# Tuning a nanobody against 5-hydroxyisourate hydrolase

Target, a fungal 5-hydroxyisourate hydrolase: MSQPSSASQRLETITAHMATTPAEKPPVTCHVLDTTIGRPASDIKCTLLQFPEGKLGIEATADELATGTTNQDGRVTSWSGEKLKLQDGAVYKIRFEVEEYFKRSGQETFFPFVEITFRVRSTQEHYHVPLLLAGWSYSTYRGS

Starting nanobody: EVQLVESGGGLVQAGGSLRLSCVASGISIRDHILAWYRQPPGNERDWVATIVLDLTFYADSVKGRFTVSRDNAKNTLYLQMNSLEPEDTATYYCWDWDELIWGQGTLVTVSS

Backbone model:
Amino acid sequence: MSQPSSASQRLETITAHMATTPAEKPPVTCHVLDTTIGRPASDIKCTLLQFPEGKLGIEATADELATGTTNQDGRVTSWSGEKLKLQDGAVYKIRFEVEEYFKRSGQETFFPFVEITFRVRSTQEHYHVPLLLAGWSYSTYRGS
Amino acid sequence: EVQLVESGGGLVQAGGSLRLSCVASGISIRDHILAWYRQPPGNERDWVATIVLDLTFYADSVKGRFTVSRDNAKNTLYLQMNSLEPEDTATYYCWDWDELIWGQGTLVTVSS
């Protein structure tokens, strides 16, 4: 237990007051639910990538924008680097490193990784990208 | 405030049926990942079933006997439990994955 000095106590009070203001959610979050056991899939590395404007052909490549890892609730709620800013109409994908997840539990999977590509129509919305994951199937959907 | 409230538990004989309800307030559940879990006496919570949109998933131990569903107009998640066995005895909880909240639980006791 810390024993703060007078100056340290004032700083803690200011910091605590500022911390009562919730951090703004990133514009993209994702979940991974392991549907074989009905539990969050934690510690899955995820990479958020952005496609160059107007380039969605077969040869298009997306550039890495940020990385994150699913927490105990199966969520990525923060991304590496600076605060994310998305662009209206831009196309993104998230790459989920699911093979390592299954290997940790001695399970096999058909998937070396999973990628979900989606379009951001308006940056005024939050984008929630769920992955319902099993070793030999997966699903996703667009919620509100 | 957001709340989930389960109901419908009780004592039932083996082979019987119960329907559990979980009423949500303060949120719409329409697009949420919702689940039922159960905690047998002295054990950890076990996953039972999950529903999102029109997709449903079940633990192997309940497939064919339990059905998860929802009524968006009533903001309510259901678990229909048929062919109950004493091993189904547990406190049943609903869980909203999007809000990260549990209900208070409802006790189901299946007697032989």
């Amino acid at each position: 237990m810390s024993q703060p000095s007078s100056a340290s106590q004032r700083l803690e009070t200011i910091t605590a007051h500022m911390a009562t203001t919730p951090a703004e959610k990133p514009p993209v979050t994702c979940h991974v639910l392991d549907t074989t056991i009905g539990r969050p899939a934690s510690d899955i590395k995820c990479t958020l990538l952005q496609f160059p404007e107007g380039k969605l052909g077969i040869e298009a490549t997306a550039d890495e924008l940020a990385t994150g890892t699913t927490n105990q609730d199966g969520r990525v709620t923060s991304w590496s680097g600076e605060k994310l800013k998305l662009q209206d109409g831009a196309v993104y994908k998230i790459r989920f490193e699911v093979e390592e997840y299954f290997k940790r539990s001695g399970q096999e999977t058909f998937f070396p990784f999973v990628e979900i590509t989606f379009r951001v129509r308006s940056t005024q919305e939050h984008y929630h990208v769920p992955l319902l994951l099993a070793g030999w199937s997966y699903s996703t959907y667009r919620g509100s | 405030e957001v709340q989930l409230v389960e109901s419908g538990g009780g004592l039932v004989q083996a082979g019987g049926s119960l329907r559990l309800s979980c009423v949500a307030s303060g949120i719409s559940i329409r697009d949420h990942i919702l689940a039922w879990y159960r905690q047998p006496p002295g054990n950890e919570r076990d996953w039972v079933a999950t529903i999102v949109l029109d997709l449903t998933f079940y633990a192997d131990s309940v497939k064919g006997r339990f059905t998860v569903s929802r009524d968006n107009a009533k903001n309510t998640l259901y678990l229909q439990m048929n062919s109950l066995e004493p091993e189904d005895t547990a406190t049943y909880y609903c869980w909203d994955w999007d809000e990260l909240i549990w209900g208070q639980g409802t006790l189901v006791t299946v007697s032989s």

Residues are numbered sequentially along each chain, not by an antibody scheme. The site combined target strands, bearing His31, Leu33, Pro40, Arg75 and Leu132, with loops bearing Thr35, Asp73 and the tail from Tyr141 to Ser144. All three nanobody CDRs made contact, while framework residues Tyr37 and Trp47 met the target around Gly38.

Every structure and binding effect described here was predicted by computer, not measured.

## Trial 1: F57Y

The binder's Phe57, in CDR2, rested against the target's Thr35. Swapping it for tyrosine was predicted to boost binding, and this became the best design so far. Tyr57 kept that contact and also reached the target's Leu132, while the binder's Trp47 picked up target Thr36. The hydroxyl-tipped ring probably spanned this patch more fully.

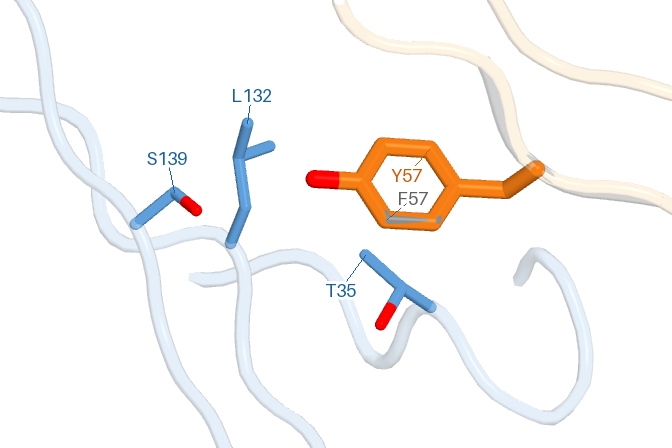
F57Y near Thr35, Leu132 and Ser139, overlaid on the new pose, with the old side chain gray, the new one orange and target residues blue. Only one of the repeated predictions is pictured each time, with dashes for its possible hydrogen bonds; the text follows the consensus of the predictions, so the two can differ.

## Trial 2: I33M

In CDR1, Ile33 packed against the target's Tyr141. Methionine here was expected to reduce affinity sharply, and it was dropped. No reliable binding pose emerged. A long, flexible chain may have supported the tyrosine less well than compact, branched isoleucine.

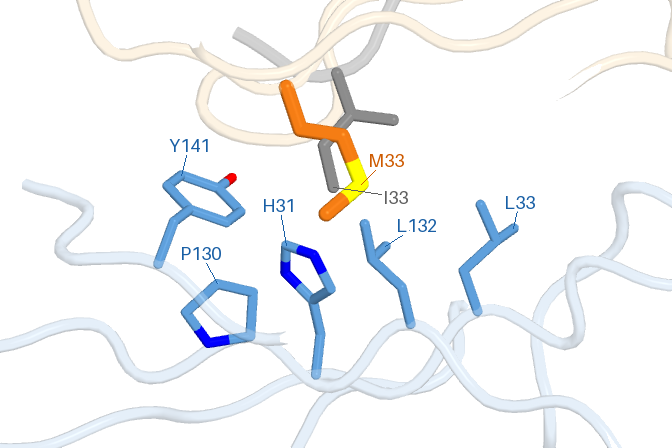
I33M with target His31, Leu33, Leu132 and Tyr141.

## Trial 3: L100H

Leu100 of CDR3 lay against the target's Asp73. With histidine in its place, predicted binding diminished greatly, so leucine stayed. The complex could not be modelled with confidence; perhaps a rigid, polar ring fitted poorly where an aliphatic chain had been.

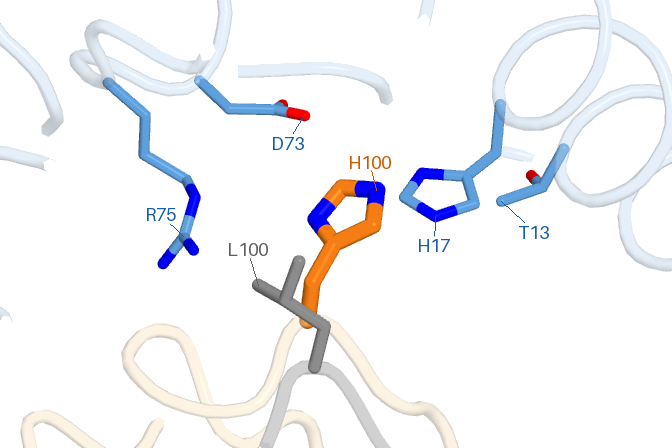
L100H with target Asp73 and Arg75.

## Trial 4: L53I/Y57I

Two CDR2 residues became isoleucine: Leu53, which touched the target's Tyr141, and Tyr57, which covered its Thr35 and Leu132. The pair was expected to reduce affinity severely and was discarded. The binder shifted; its Ile53 still met Tyr141, but Ile57 retained only Thr35. Losing the ring's reach was a plausible cause, though the swaps were not separated.

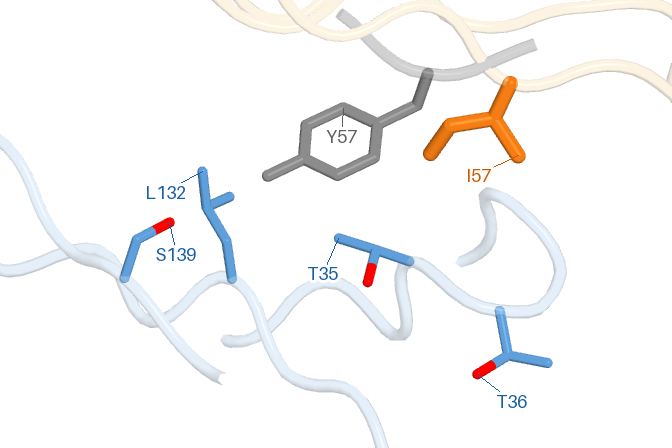
Y57I with target Thr35, Thr36 and Leu132.

## Trial 5: D31G

Asp31 of CDR1 hydrogen-bonded to the target's Ser144, used its backbone to bond with Tyr141, and packed against Gly143. Glycine was predicted to diminish binding steeply and was not kept. In a shifted pose, it merely grazed Tyr141. The aspartate's polar bonds had probably anchored CDR1 to the target's tail.

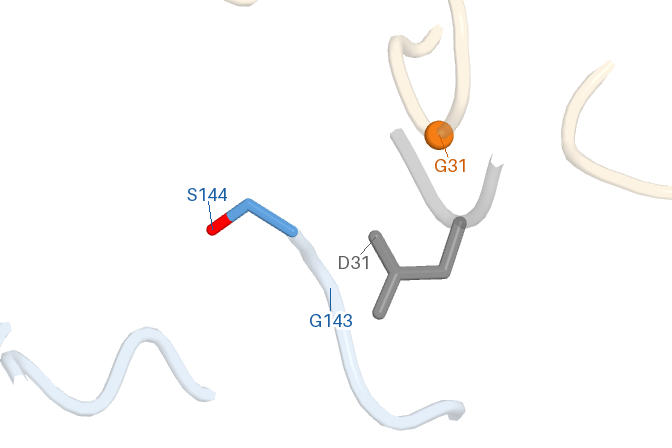
D31G with target Gly143 and Ser144.

## Trial 6: Y57K

Lysine replaced the binder's Tyr57 over the target's Thr35 and Leu132. Expected affinity fell a long way, and tyrosine was retained. There was no trustworthy pose to inspect, but a thin, charged chain seemed a poor cover for this uncharged patch.

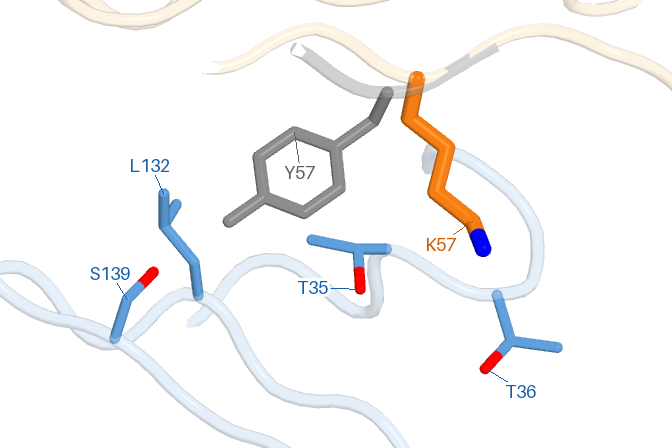
Y57K with target Thr35, Leu132 and Ser139.

## Trial 7: Y57D/W97L

Aspartate replaced Tyr57 at the target's Thr35 and Leu132, and leucine replaced CDR3's Trp97, which packed against target His31, Leu33 and Pro40. Together they were predicted to diminish binding drastically, and neither was kept. The model found no convincing pose. Each swap removed a broad aromatic face, so either could have been responsible.

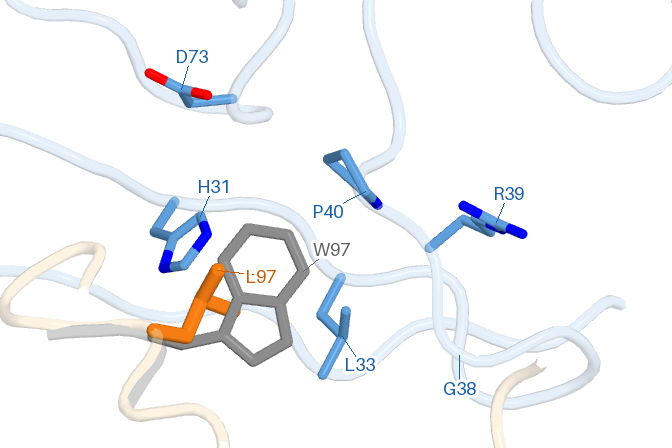
W97L, laid onto the earlier pose, with target His31, Leu33 and Pro40.

## Trial 8: V52F/Y57I

CDR2's Val52, touching the target's Tyr141, grew to phenylalanine, while Tyr57, on its Thr35 and Leu132, shrank to isoleucine. A large drop in affinity was expected, and the variant was set aside. Its placement was uncertain. Phe52 may have crowded the interface, but Ile57 had also appeared in an earlier weakened design.

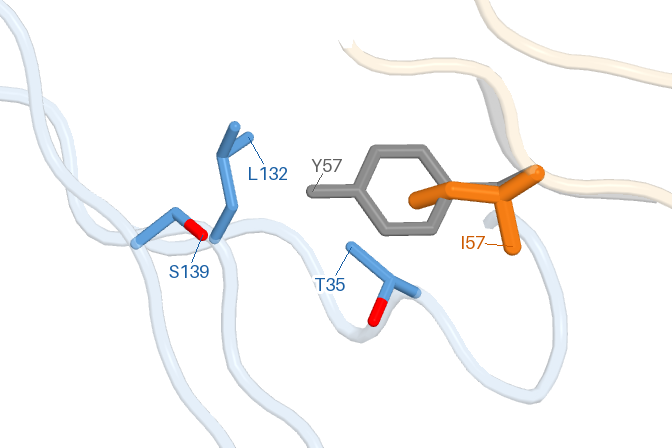
Y57I, laid onto the earlier pose, with target Thr35, Leu132 and Ser139.

## Trial 9: W97N/L100K

In CDR3, asparagine replaced Trp97, on the target's His31, Leu33 and Pro40, and lysine replaced Leu100, beside its Asp73. This combination was predicted to diminish binding and was not carried forward. Lys100 formed a salt bridge with Asp73, and Asn97 preserved a backbone hydrogen bond to target Arg75. However, the tryptophan's packing vanished, as did backbone bonds from the binder's Asp31 and Asp98. The new charge pair apparently could not compensate.

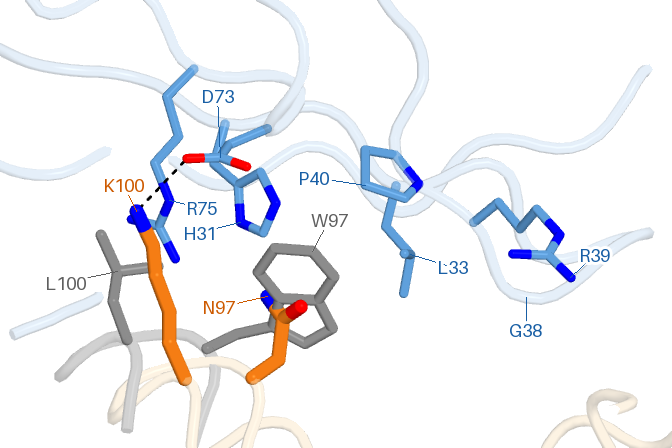
W97N/L100K with target His31, Leu33, Pro40, Asp73 and Arg75.

## Trial 10: I33L/V52I

The binder's Ile33 and Val52, both against the target's Tyr141, became leucine and isoleucine. Affinity was expected to be greatly reduced, so both swaps were dropped. The new residues still touched Tyr141, and binder Leu33 added target Leu132. Yet the pose moved, costing Asp31 its backbone bond to Tyr141 and Trp97 its contact with target Pro40. Shape seemed to matter here beyond hydrophobicity.

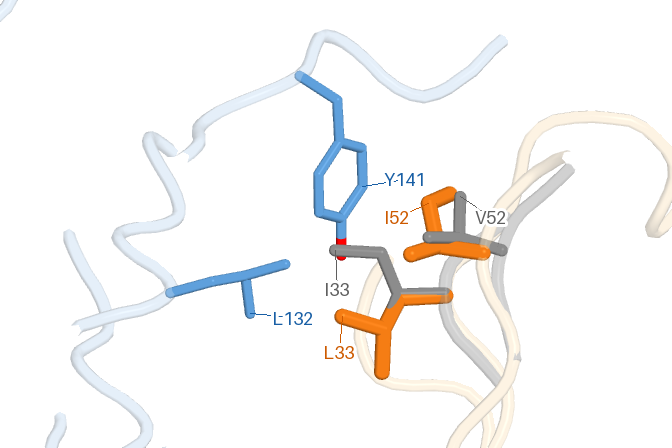
I33L/V52I, overlaid on the new pose, with target Leu132 and Tyr141.

## Trial 11: Y57R

Arginine was tried in place of Tyr57, the binder's contact with target Thr35 and Leu132. It was predicted to diminish binding substantially and was rejected. As with lysine, no dependable pose appeared, suggesting that length could not substitute for an uncharged ring.

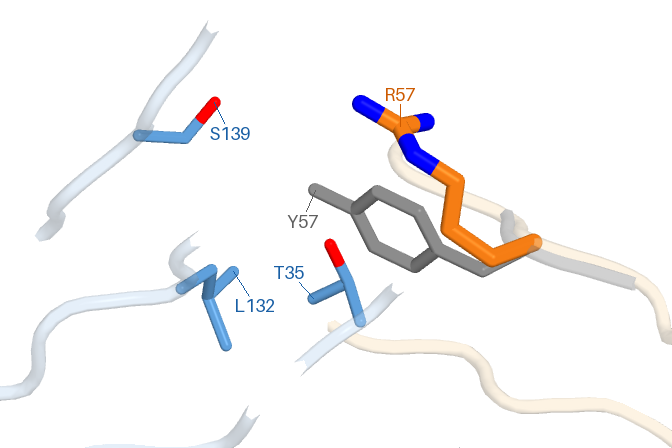
Y57R, laid onto the earlier pose, with target Thr35, Leu132 and Ser139.

## Trial 12: I33F/V52I

Ile33 and Val52, the binder's pair on target Tyr141, were enlarged to phenylalanine and isoleucine. The expected result was far lower affinity, leaving the best design so far unchanged. Both reached the target's Leu132, and Phe33 also met its Leu33. The binder shifted, though, breaking hydrogen bonds from its Asp31 to target Ser144 and from its Tyr37 to target Gly38. Extra bulk may have displaced these anchors, at a cost that new bonds elsewhere did not repay.

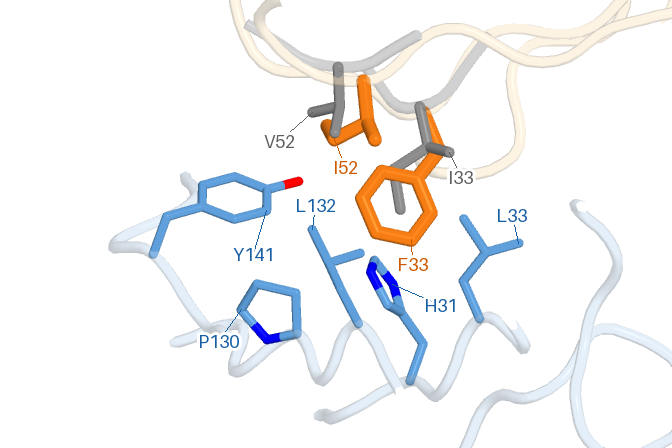
I33F/V52I with target Leu33, Leu132 and Tyr141.

## Trial 13: Y57V

Valine took over from the binder's Tyr57 at target Thr35 and Leu132. Predicted binding diminished heavily, and the swap was abandoned. Val57 touched only Thr35, although the binder's Trp97 gained contacts. Like isoleucine, valine was probably too small to cover the patch.

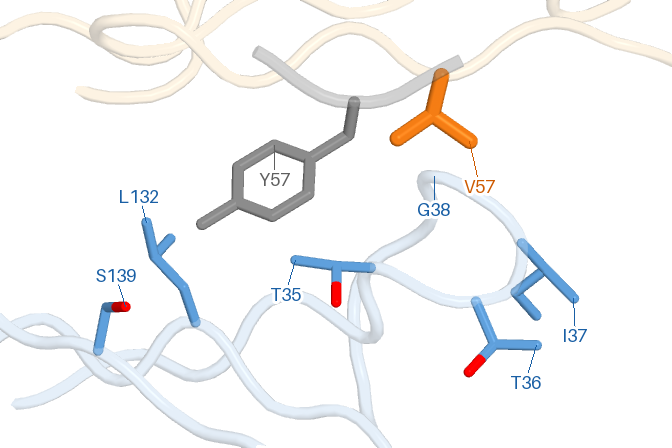
Y57V with target Thr35, Thr36 and Leu132.

## Trial 14: I33E/L100K

Glutamate replaced the binder's Ile33 at target Tyr141, and lysine replaced its Leu100 at target Asp73. The pair was expected to reduce affinity and was not adopted. Glu33 hydrogen-bonded to Tyr141, and Lys100 formed a salt bridge with Asp73 but lay near the target's like-charged Arg75. The pose shifted, and the binder's Asp31 and Asp98 lost backbone bonds. Those losses and the repulsion may have outweighed the gains.

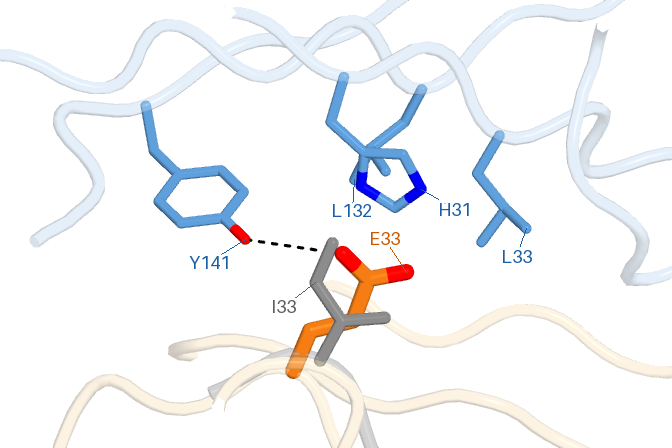
I33E with target His31, Leu33, Leu132 and Tyr141.

## Trial 15: V52A/W97F

The binder's Val52, on target Tyr141, shrank to alanine, and its Trp97, on target His31, Leu33 and Pro40, to phenylalanine. These swaps were predicted to boost binding and joined F57Y in the best design so far. In an adjusted pose, Ala52 added the target's Leu132, while Phe97 kept the old contacts and added its Val32. The binder's Ile33, Trp95 and Trp102 newly reached target His31, Pro40 and Leu11, respectively. Trimming bulk may have let the surfaces settle together, but neither swap was tested alone.

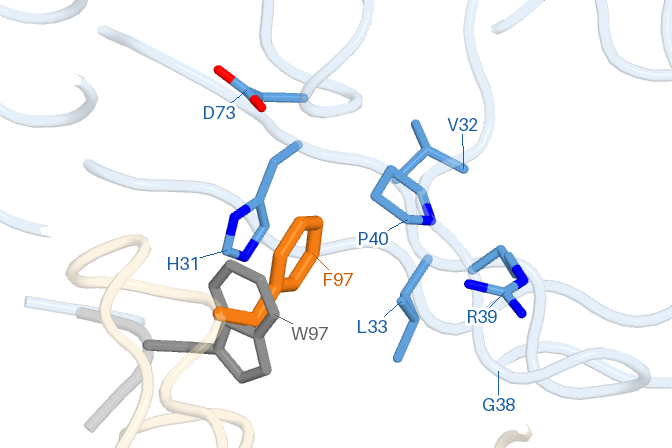
W97F with target His31, Val32, Leu33 and Pro40.

## Trial 16: H32R

CDR1's His32 only brushed the target's Tyr141. Arginine there was expected to reduce affinity considerably and was not retained. It made equally little contact, while the pose shifted and the binder's Ala52 lost target Leu132. These small contact changes did not explain so large an effect.

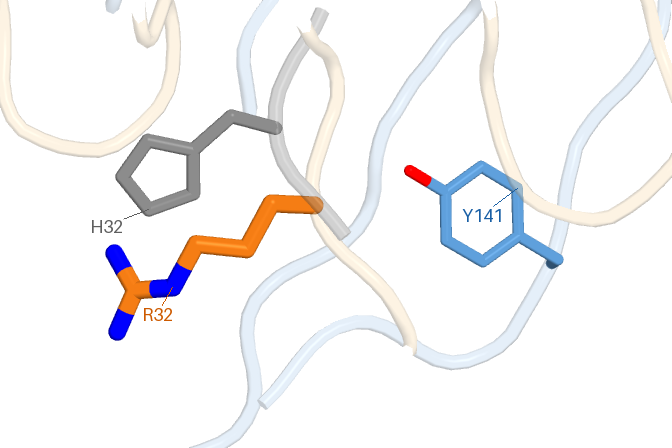
H32R with target Tyr141.

## The resulting design

The best design overall carried V52A/F57Y/W97F. It had a confidently modelled interface and was predicted to bind far better than the starting nanobody.

Final sequence: EVQLVESGGGLVQAGGSLRLSCVASGISIRDHILAWYRQPPGNERDWVATIALDLTYYADSVKGRFTVSRDNAKNTLYLQMNSLEPEDTATYYCWDFDELIWGQGTLVTVSS

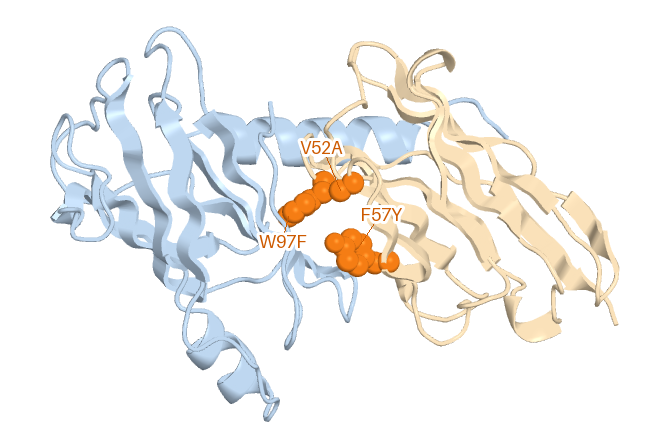
The final complex, with the target pale blue, the binder pale orange and the changed side chains as orange spheres.

## What this target wants from a binder

The predictions favored two aromatic contacts: tyrosine at binder position 57, across the target's Thr35 and Leu132, and phenylalanine at 97, against its His31, Val32, Leu33 and Pro40. Near the target's Leu132 and Tyr141 they favored modest nonpolar side chains, namely Ile33, Ala52 and Leu53, although support for Ala52 and Phe97 came only as a pair.

Hydrogen bonds completed the modelled interface, from binder Asp31 to the target's tail, Tyr37 to target Gly38, and the CDR3 backbone to target Arg75. The binder's Trp47 packed around target Ile37, and its Leu100 suited the target's Asp73 and Arg75.

The predictions argued against charged or aliphatic residues at binder position 57, glycine at 31, arginine at 32, methionine at 33 and histidine at 100. Designs with extra bulk at 52 or lysine at 100 also fared worse, always alongside another swap. New contacts, even salt bridges, did not ensure better predicted binding when established ones were lost.